# Substitutions in a minibinder against a DUF2188 domain-containing protein

The target is a DUF2188 domain-containing protein from Roseobacteraceae.

Target sequence: MPTVKFTKTFRWKPKPSVSIRYPEGHEGSVTRACADAAIAKGYAVKAGGADKGGADAVENSQSGKAG

Starting minibinder sequence: SLPVITLKVPYDASDEEVRLAARYLARVVRAAANGDVKGGRRVLAEAKASPIIAKSTVDDIKFIFRLVLAMGAPAEPVVERLKPGEPDDN

Predicted structure:
């Protein structure tokens, strides 16, 4: 479950009969689908994401990441 | 403020059905926020046994229970009737 911080109030509707309103300033865990949608639309930013993808291997641009 | 989770029930739901659905929803959301899986499952069983609440509504309450359990955080539950033909939720 990715953690995000909402920079604008975001309404997420996983099904027609269910909706969730995340208020501006809320920081917490959400589903990946919700996080992807909110970030793509500019309503949220990743929070705590620095803990993901820690330093695996240090290589060029391929899969080399440093934590 | 908390995230607000809205459950839409059928437009023709009776007032008793809406009130009871709201009570069940509030109970499962609270149980899920506290990590009380057994308590939430018991509430779902009561809702499934109800002759008043539509099966689709019970299924949605179960869906919300799983969602809040995965979030691990409190949320405010709201029940509304599904309005026919004119969405006016801003």
């Amino acid at each position: 479950m990715p953690t995000v911080k909402f920079t604008k109030t975001f309404r997420w509707k996983p099904k027609p009969s269910v909706s969730i309103r995340y208020p501006e300033g809320h920081e917490g865990s959400v589903t990946r689908a919700c996080a992807d949608a909110a970030i793509a639309k500019g309503y949220a930013v990743k929070a705590g994401g620095a803990d993901k993808g820690g330093a695996d291997a240090v290589e060029n641009s391929q899969s080399g990441k440093a934590g | 403020s908390l995230p607000v989770i809205t459950l839409k029930v059928p437009y023709d739901a009776s007032d008793e059905e809406v009130r009871l659905a709201a009570r069940y929803l509030a109970r499962v959301v609270r149980a899920a926020a506290n990590g009380d899986v057994k308590g939430g499952r018991r509430v779902l069983a009561e809702a499934k046994a109800s002759p008043i609440i539509a099966k689709s509504t019970v299924d949605d309450i179960k869906f919300i229970f799983r969602l809040v359990l995965a979030m691990g955080a409190p949320a405010e539950p709201v029940v509304e009737r599904l309005k026919p033909g004119e969405p006016d939720d801003n």

All structures and outcomes here are computed rather than measured, with each design judged at its predicted interface.

## L7F/F63Y

The L7F/F63Y variant comes out behind the starting design in the prediction and is dropped. In binder strand 1, Phe7 rests against target Ser17, which leucine only grazed. In helix 3, Tyr63 keeps phenylalanine's contacts with target Pro14, Lys15 and Val18. However, binder Lys8 and Asp60 lose their packing against target Ser17 and Val18, respectively, so the added bulk may disturb neighbouring residues.

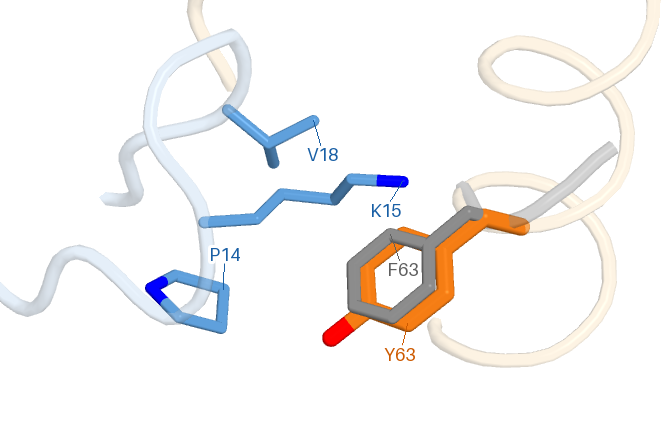
F63Y, with the old side chain in gray, the new one in orange, and target Pro14, Lys15 and Val18 in blue. These views use one predicted model apiece and draw its polar contacts as dashes; the text counts only contacts that most of the models share.

## A31L

A31L is predicted to be neutral. Neither alanine nor the larger leucine reaches the target consistently from this site in binder helix 1. The starting sequence remains the working design.

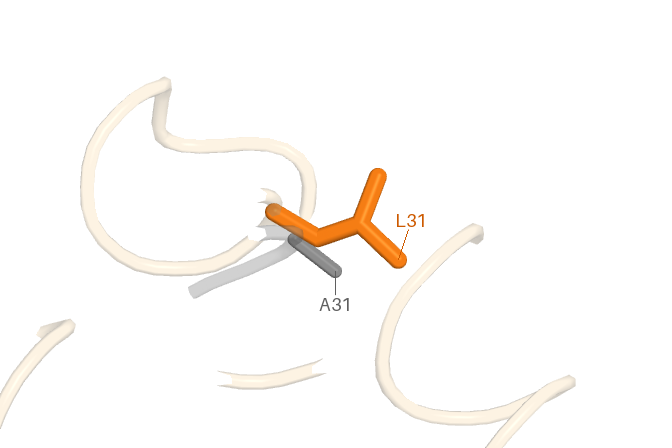
A31L, with no target residue near enough to draw.

## L82M

The prediction treats L82M as tolerated. The flexible methionine reaches from a binder loop to target Ser17, where leucine had no lasting contact. Touching this small polar residue brings no evident gain, and Leu82 stays.

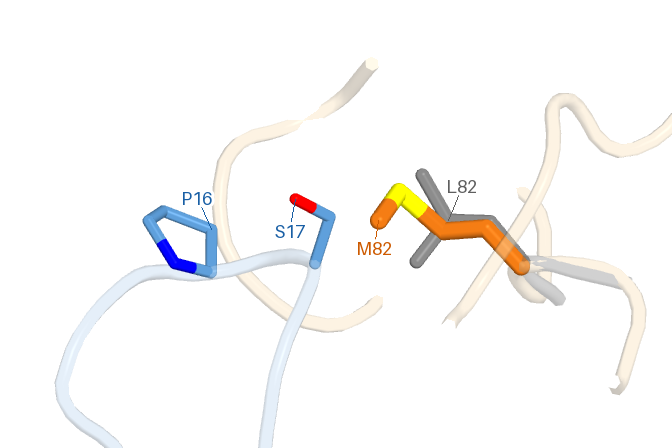
L82M beside target Pro16 and Ser17.

## V4Y/T6D/K8H

V4Y/T6D/K8H gives a poorer predicted binder and is set aside. These positions in binder strand 1 keep their backbone hydrogen bonds to target Arg21, Ser19 and Ser17. Asp6 even adds a hydrogen bond to Ser19 and a salt bridge to Arg21, so the contacts do not explain the decline. One possibility is that strand pairing suffers without the β-branched valine and threonine, since aspartate is a poor strand former.

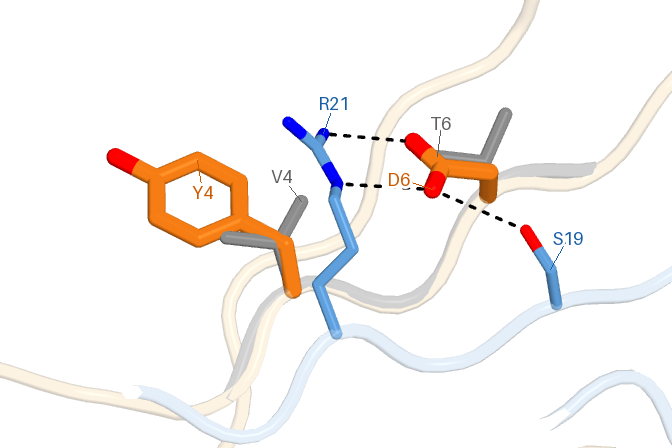
V4Y/T6D with target Ser19 and Arg21.

## A32G/D88S

A32G/D88S is predicted to be beneficial and becomes the working design. It removes a methyl group from binder helix 1 and a negative charge from the C-terminal loop. Neither position holds a contact with the target before or after, leaving the gain unexplained and the credit undivided.

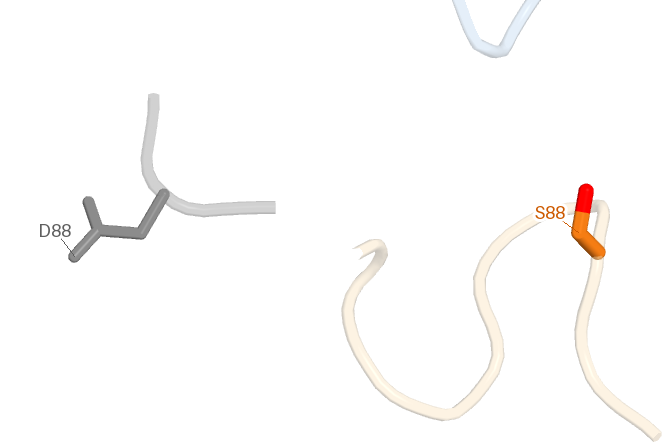
D88S, with the old binder laid onto the new pose and no target residue close enough to draw.

## I5L/K8E/L67Q

The I5L/K8E/L67Q variant falls far behind in the prediction and is discarded. In binder strand 1, Leu5 still meets target Ile20, and Glu8 retains the contacts with target Ser17. The visible loss is in helix 3, where Leu67 lay against target Trp12 and Ile20 but Gln67 only brushes Trp12 and Thr31. A polar amide plausibly suits this hydrophobic patch poorly, although the other substitutions may contribute.

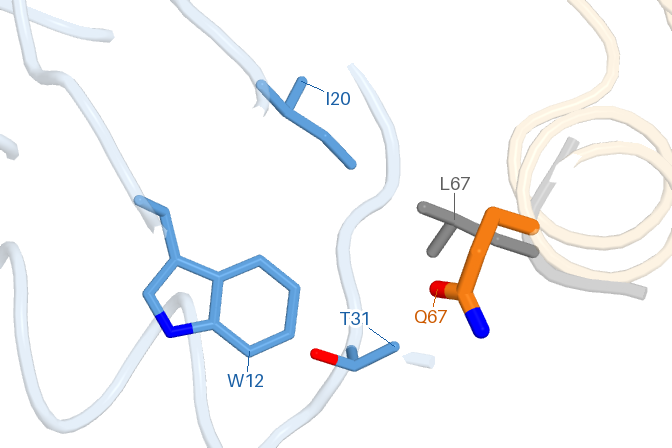
L67Q near target Trp12, Ile20 and Thr31.

## S50D

S50D is predicted to be harmless but is not retained. This binder loop position has no stable target contact as either residue. Elsewhere, binder Lys8 comes close to the similarly charged target Lys13, without an apparent net cost.

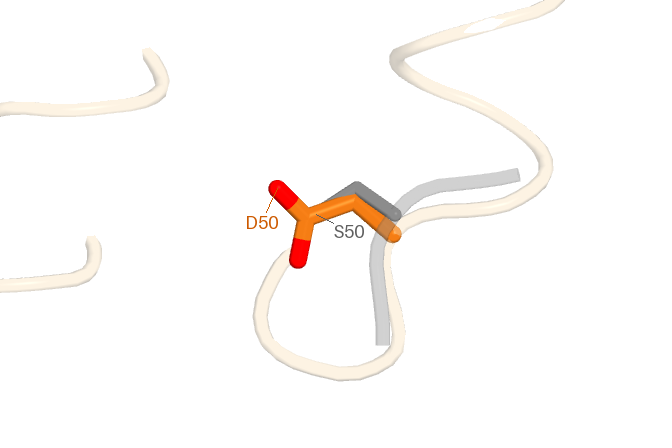
S50D, with no target residue within drawing distance.

## A75M

A75M yields a better predicted binder and joins the working design. Alanine in this binder loop made no lasting contact, whereas methionine reaches target Ile20. Binder Ile5 also gains contact with target Val18, and binder Met71 with target Met1. The long nonpolar side chain probably extends the hydrophobic interface and helps its surroundings settle.

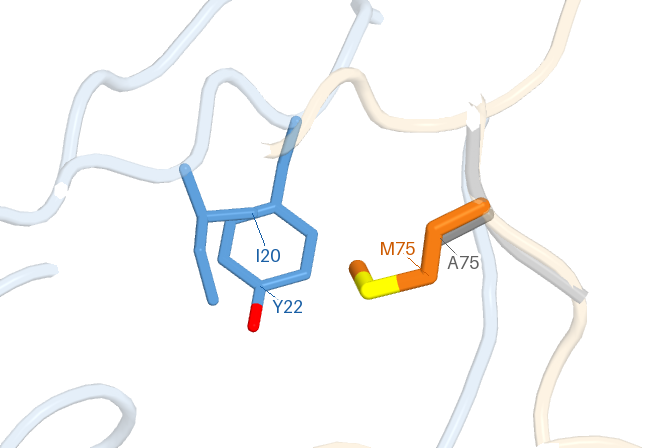
A75M alongside target Ile20 and Tyr22.

## P3A/D60S/D89N

P3A/D60S/D89N comes out level in the prediction and is not adopted. Near the binder's N-terminus, Ala3 keeps proline's contact with target Tyr22 but loses Pro23 and His26. In helix 3, Ser60 gives up the salt bridge to target Lys15 while preserving the hydrogen bond to Ser17. Loop residue 89 only skims the target either way. The lost contacts appear dispensable in this combination.

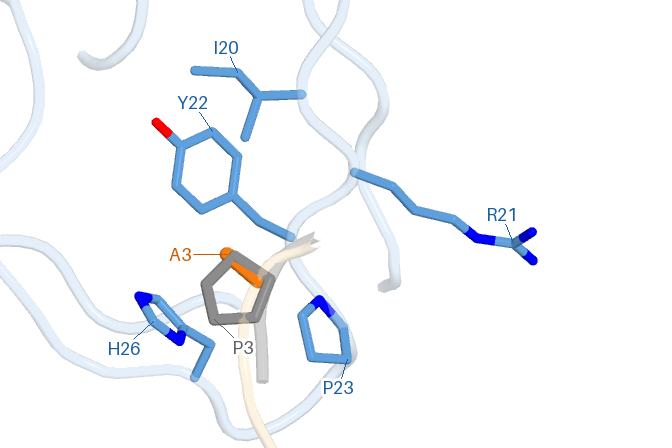
P3A with target Tyr22, Pro23, His26 and their neighbours.

## Y11P

Y11P is predicted to be neutral. Proline removes an aromatic ring and restricts the backbone, but neither residue engages the target from this binder loop. The working design keeps Tyr11.

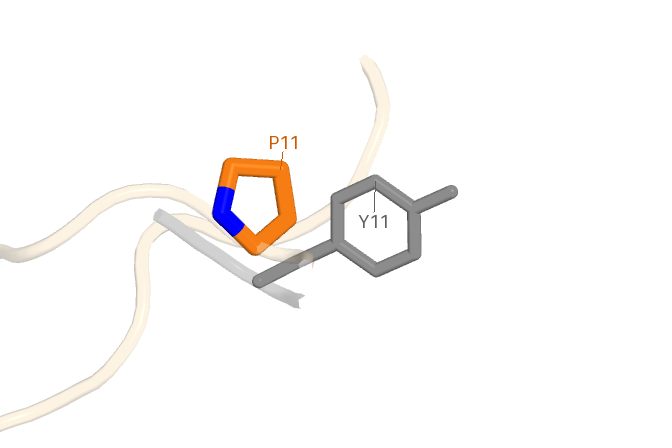
Y11P, with no target residue close enough to show.

## K8A/D89Y

In the prediction, K8A/D89Y is tolerated, with no gain to carry forward. Binder Ala8 preserves both the backbone hydrogen bond and the packing with target Ser17, suggesting that this strand position does not need a long charged side chain. In the terminal loop, Tyr89 leans against target Lys13, where aspartate only grazed Pro16.

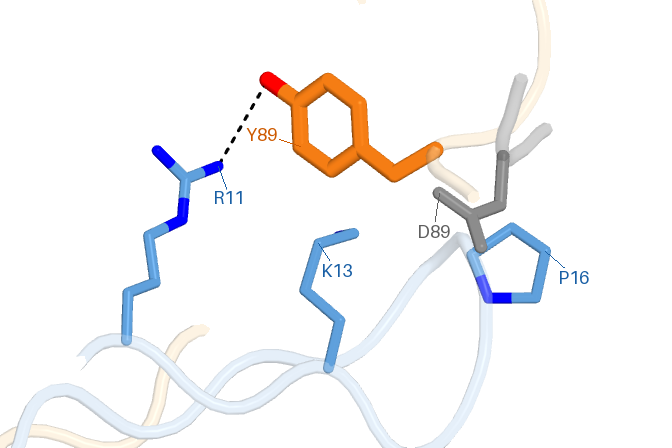
D89Y near target Arg11, Lys13 and Pro16.

## L25H/D60S/I61L

L25H/D60S/I61L comes out ahead in the prediction, and all three substitutions enter the working design. Binder positions 25, in helix 1, and 61, in helix 3, have no consistent target contact before or after. Ser60 again loses the salt bridge to target Lys15 and keeps the hydrogen bond to Ser17.

The binder's tail now engages, with Glu86 forming a salt bridge to target Lys13 and Asp89 settling against target Lys15. Binder Lys8 also approaches the like charge of Lys13. Removing Asp60 might free Lys15 for the acidic tail, but D60S was also part of a neutral variant, one lacking Asp89, and no substitution can be credited alone.

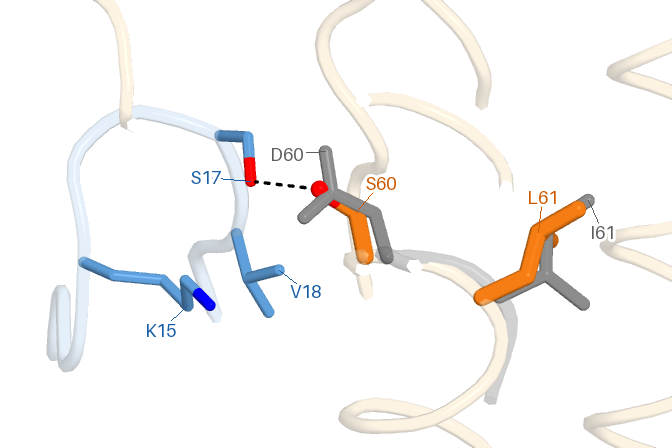
D60S/I61L with target Lys15, Ser17 and Val18.

## F63M

F63M is predicted to be harmless, and Phe63 stays. From binder helix 3, methionine covers target Pro14, Lys15 and Val18 as the ring did, so nonpolar bulk seems sufficient. Binder Met71 gains contact with target Tyr22, while binder Ile5 and Asp89 lose packing against Val18 and Ser17, respectively.

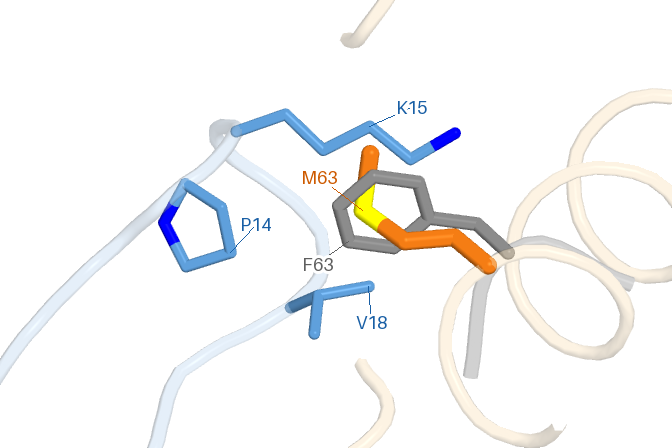
F63M facing target Pro14, Lys15 and Val18.

## V4I/M71I

V4I/M71I is neither a better nor a poorer predicted binder and is not kept. On the binder strand, Ile4 retains the backbone hydrogen bond to target Arg21 but loses valine's packing there. In helix 3, Ile71 touches target Met1 as methionine did, consistent with a conservative hydrophobic exchange.

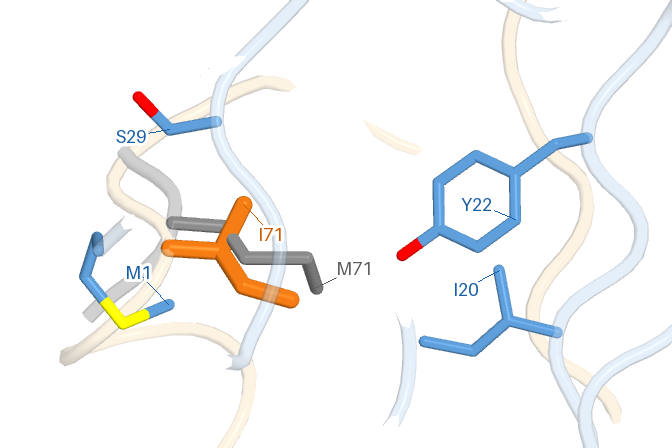
M71I with target Met1, Ile20, Tyr22 and Ser29.

## V4E/F63Y

The prediction for V4E/F63Y is neutral, leaving the working design unchanged. Binder Glu4 maintains the backbone bond and packing with target Arg21, and Tyr63 still covers target Pro14, Lys15 and Val18. This hints that Phe7 was the liability in L7F/F63Y, although the background and partner substitution differ.

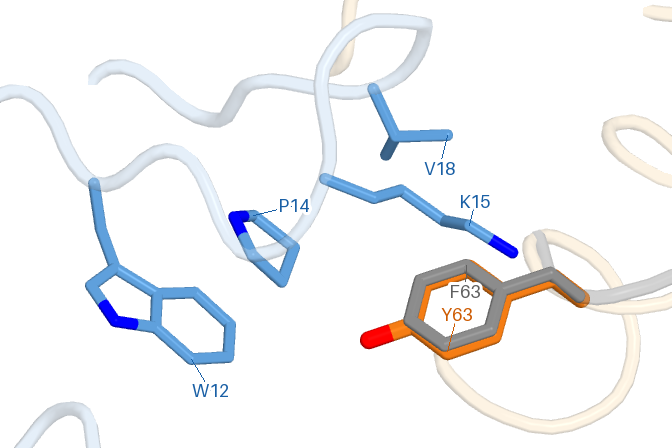
F63Y beside target Trp12, Pro14, Lys15 and Val18.

## P3E/T6Y

P3E/T6Y is predicted to be strongly damaging and is rejected. Binder Glu3 gains a hydrogen bond to target His26 but loses Pro23. On the strand, Tyr6 keeps its backbone bond to target Ser19 and adds contacts with Arg11 and Arg21, while binder Glu80 forms a salt bridge to Arg11. Meanwhile, binder Ile5 parts from target Val18, and binder Ala70 from target Met1. The new contacts with polar residues may come at the expense of more valuable hydrophobic packing.

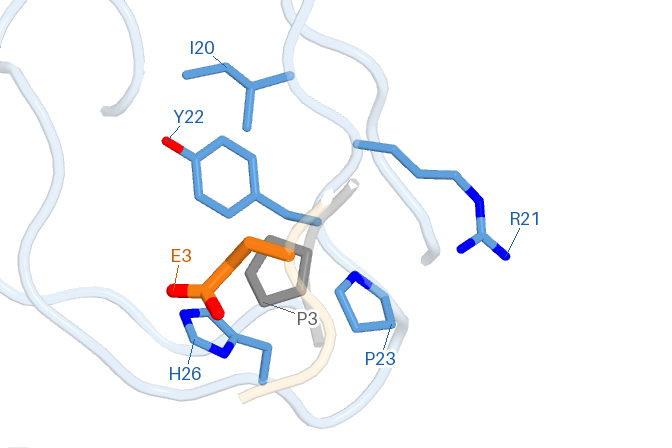
P3E near target Tyr22, Pro23, His26 and adjacent residues.

## E86Q

E86Q is predicted to be tolerated and is not carried forward. The binder tail loses its salt bridge to target Lys13, and glutamine only brushes target Pro16. That bridge alone is therefore unlikely to explain the gain from L25H/D60S/I61L.

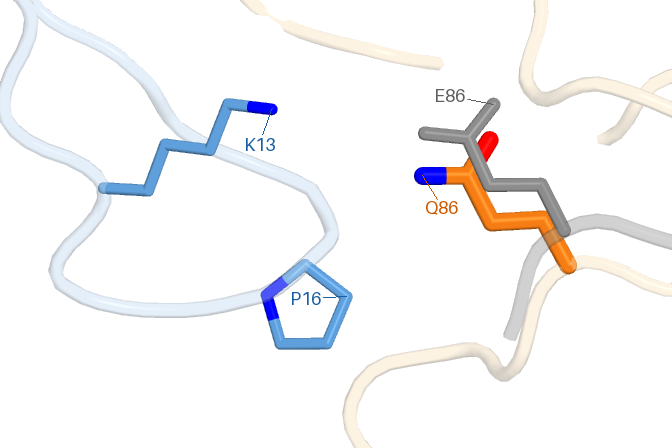
E86Q with target Lys13 and Pro16.

## P3I/F63W/L82V

P3I/F63W/L82V is predicted to be deleterious, so the working design stands. Binder Ile3 keeps target Tyr22 and His26 but loses Pro23, Trp63 retains phenylalanine's partners, and Val82 loses a marginal contact with target Pro16. Binder Met75 also leaves target Ile20, and the tail loses its salt bridge to Lys13 and packing against Lys15. The larger side chains may shift how the binder sits, though their effects cannot be separated.

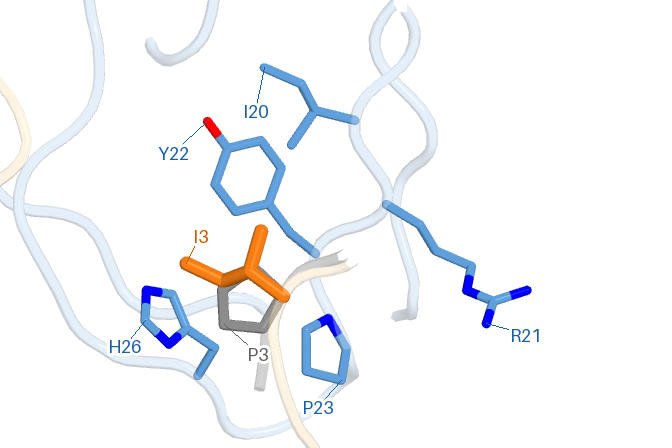
P3I alongside target Tyr22, Pro23, His26 and nearby residues.

## The resulting design

The best design overall carries L25H/A32G/D60S/I61L/A75M/D88S. It is a far better predicted binder than the start, and its interface is modelled with confidence.

Final sequence: SLPVITLKVPYDASDEEVRLAARYHARVVRAGANGDVKGGRRVLAEAKASPIIAKSTVDSLKFIFRLVLAMGAPMEPVVERLKPGEPSDN

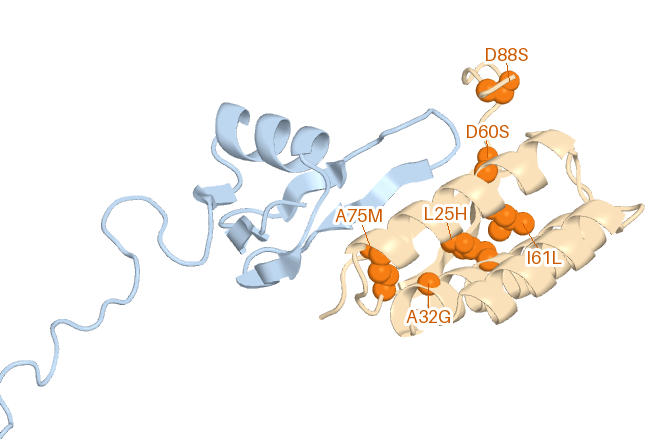
The whole final complex, with the target in pale blue, the binder in pale orange and side chains that differ from the start as orange spheres.

## What the predictions favor

The predictions favor a binder strand whose positions 4, 6 and 8 pair through the backbone with target Arg21, Ser19 and Ser17. Positions 4 and 8 accept varied side chains. Threonine is the safest choice at 6, since both variants replacing it fall behind, albeit with other substitutions present.

Beside this strand, they favor nonpolar binder side chains: Ile5 and Met75 on target Ile20, Ile5 and Ile64 on Val18, and Ala70 and Met71 on Met1. Met75 provides the only gain traced to a single substitution. Binder position 63 can cover target Pro14, Lys15 and Val18 with phenylalanine, methionine or probably tyrosine, and serine suffices at 60 for the hydrogen bond to target Ser17.

Evidence on what to avoid comes only from combined substitutions. It argues against glutamate or isoleucine at binder position 3, added bulk at 7, tryptophan at 63 and a polar residue at 67, although Leu67 is not among the final contacts. New salt bridges are no reliable route to improvement, and the predictions favor preserving strand pairing and hydrophobic coverage first.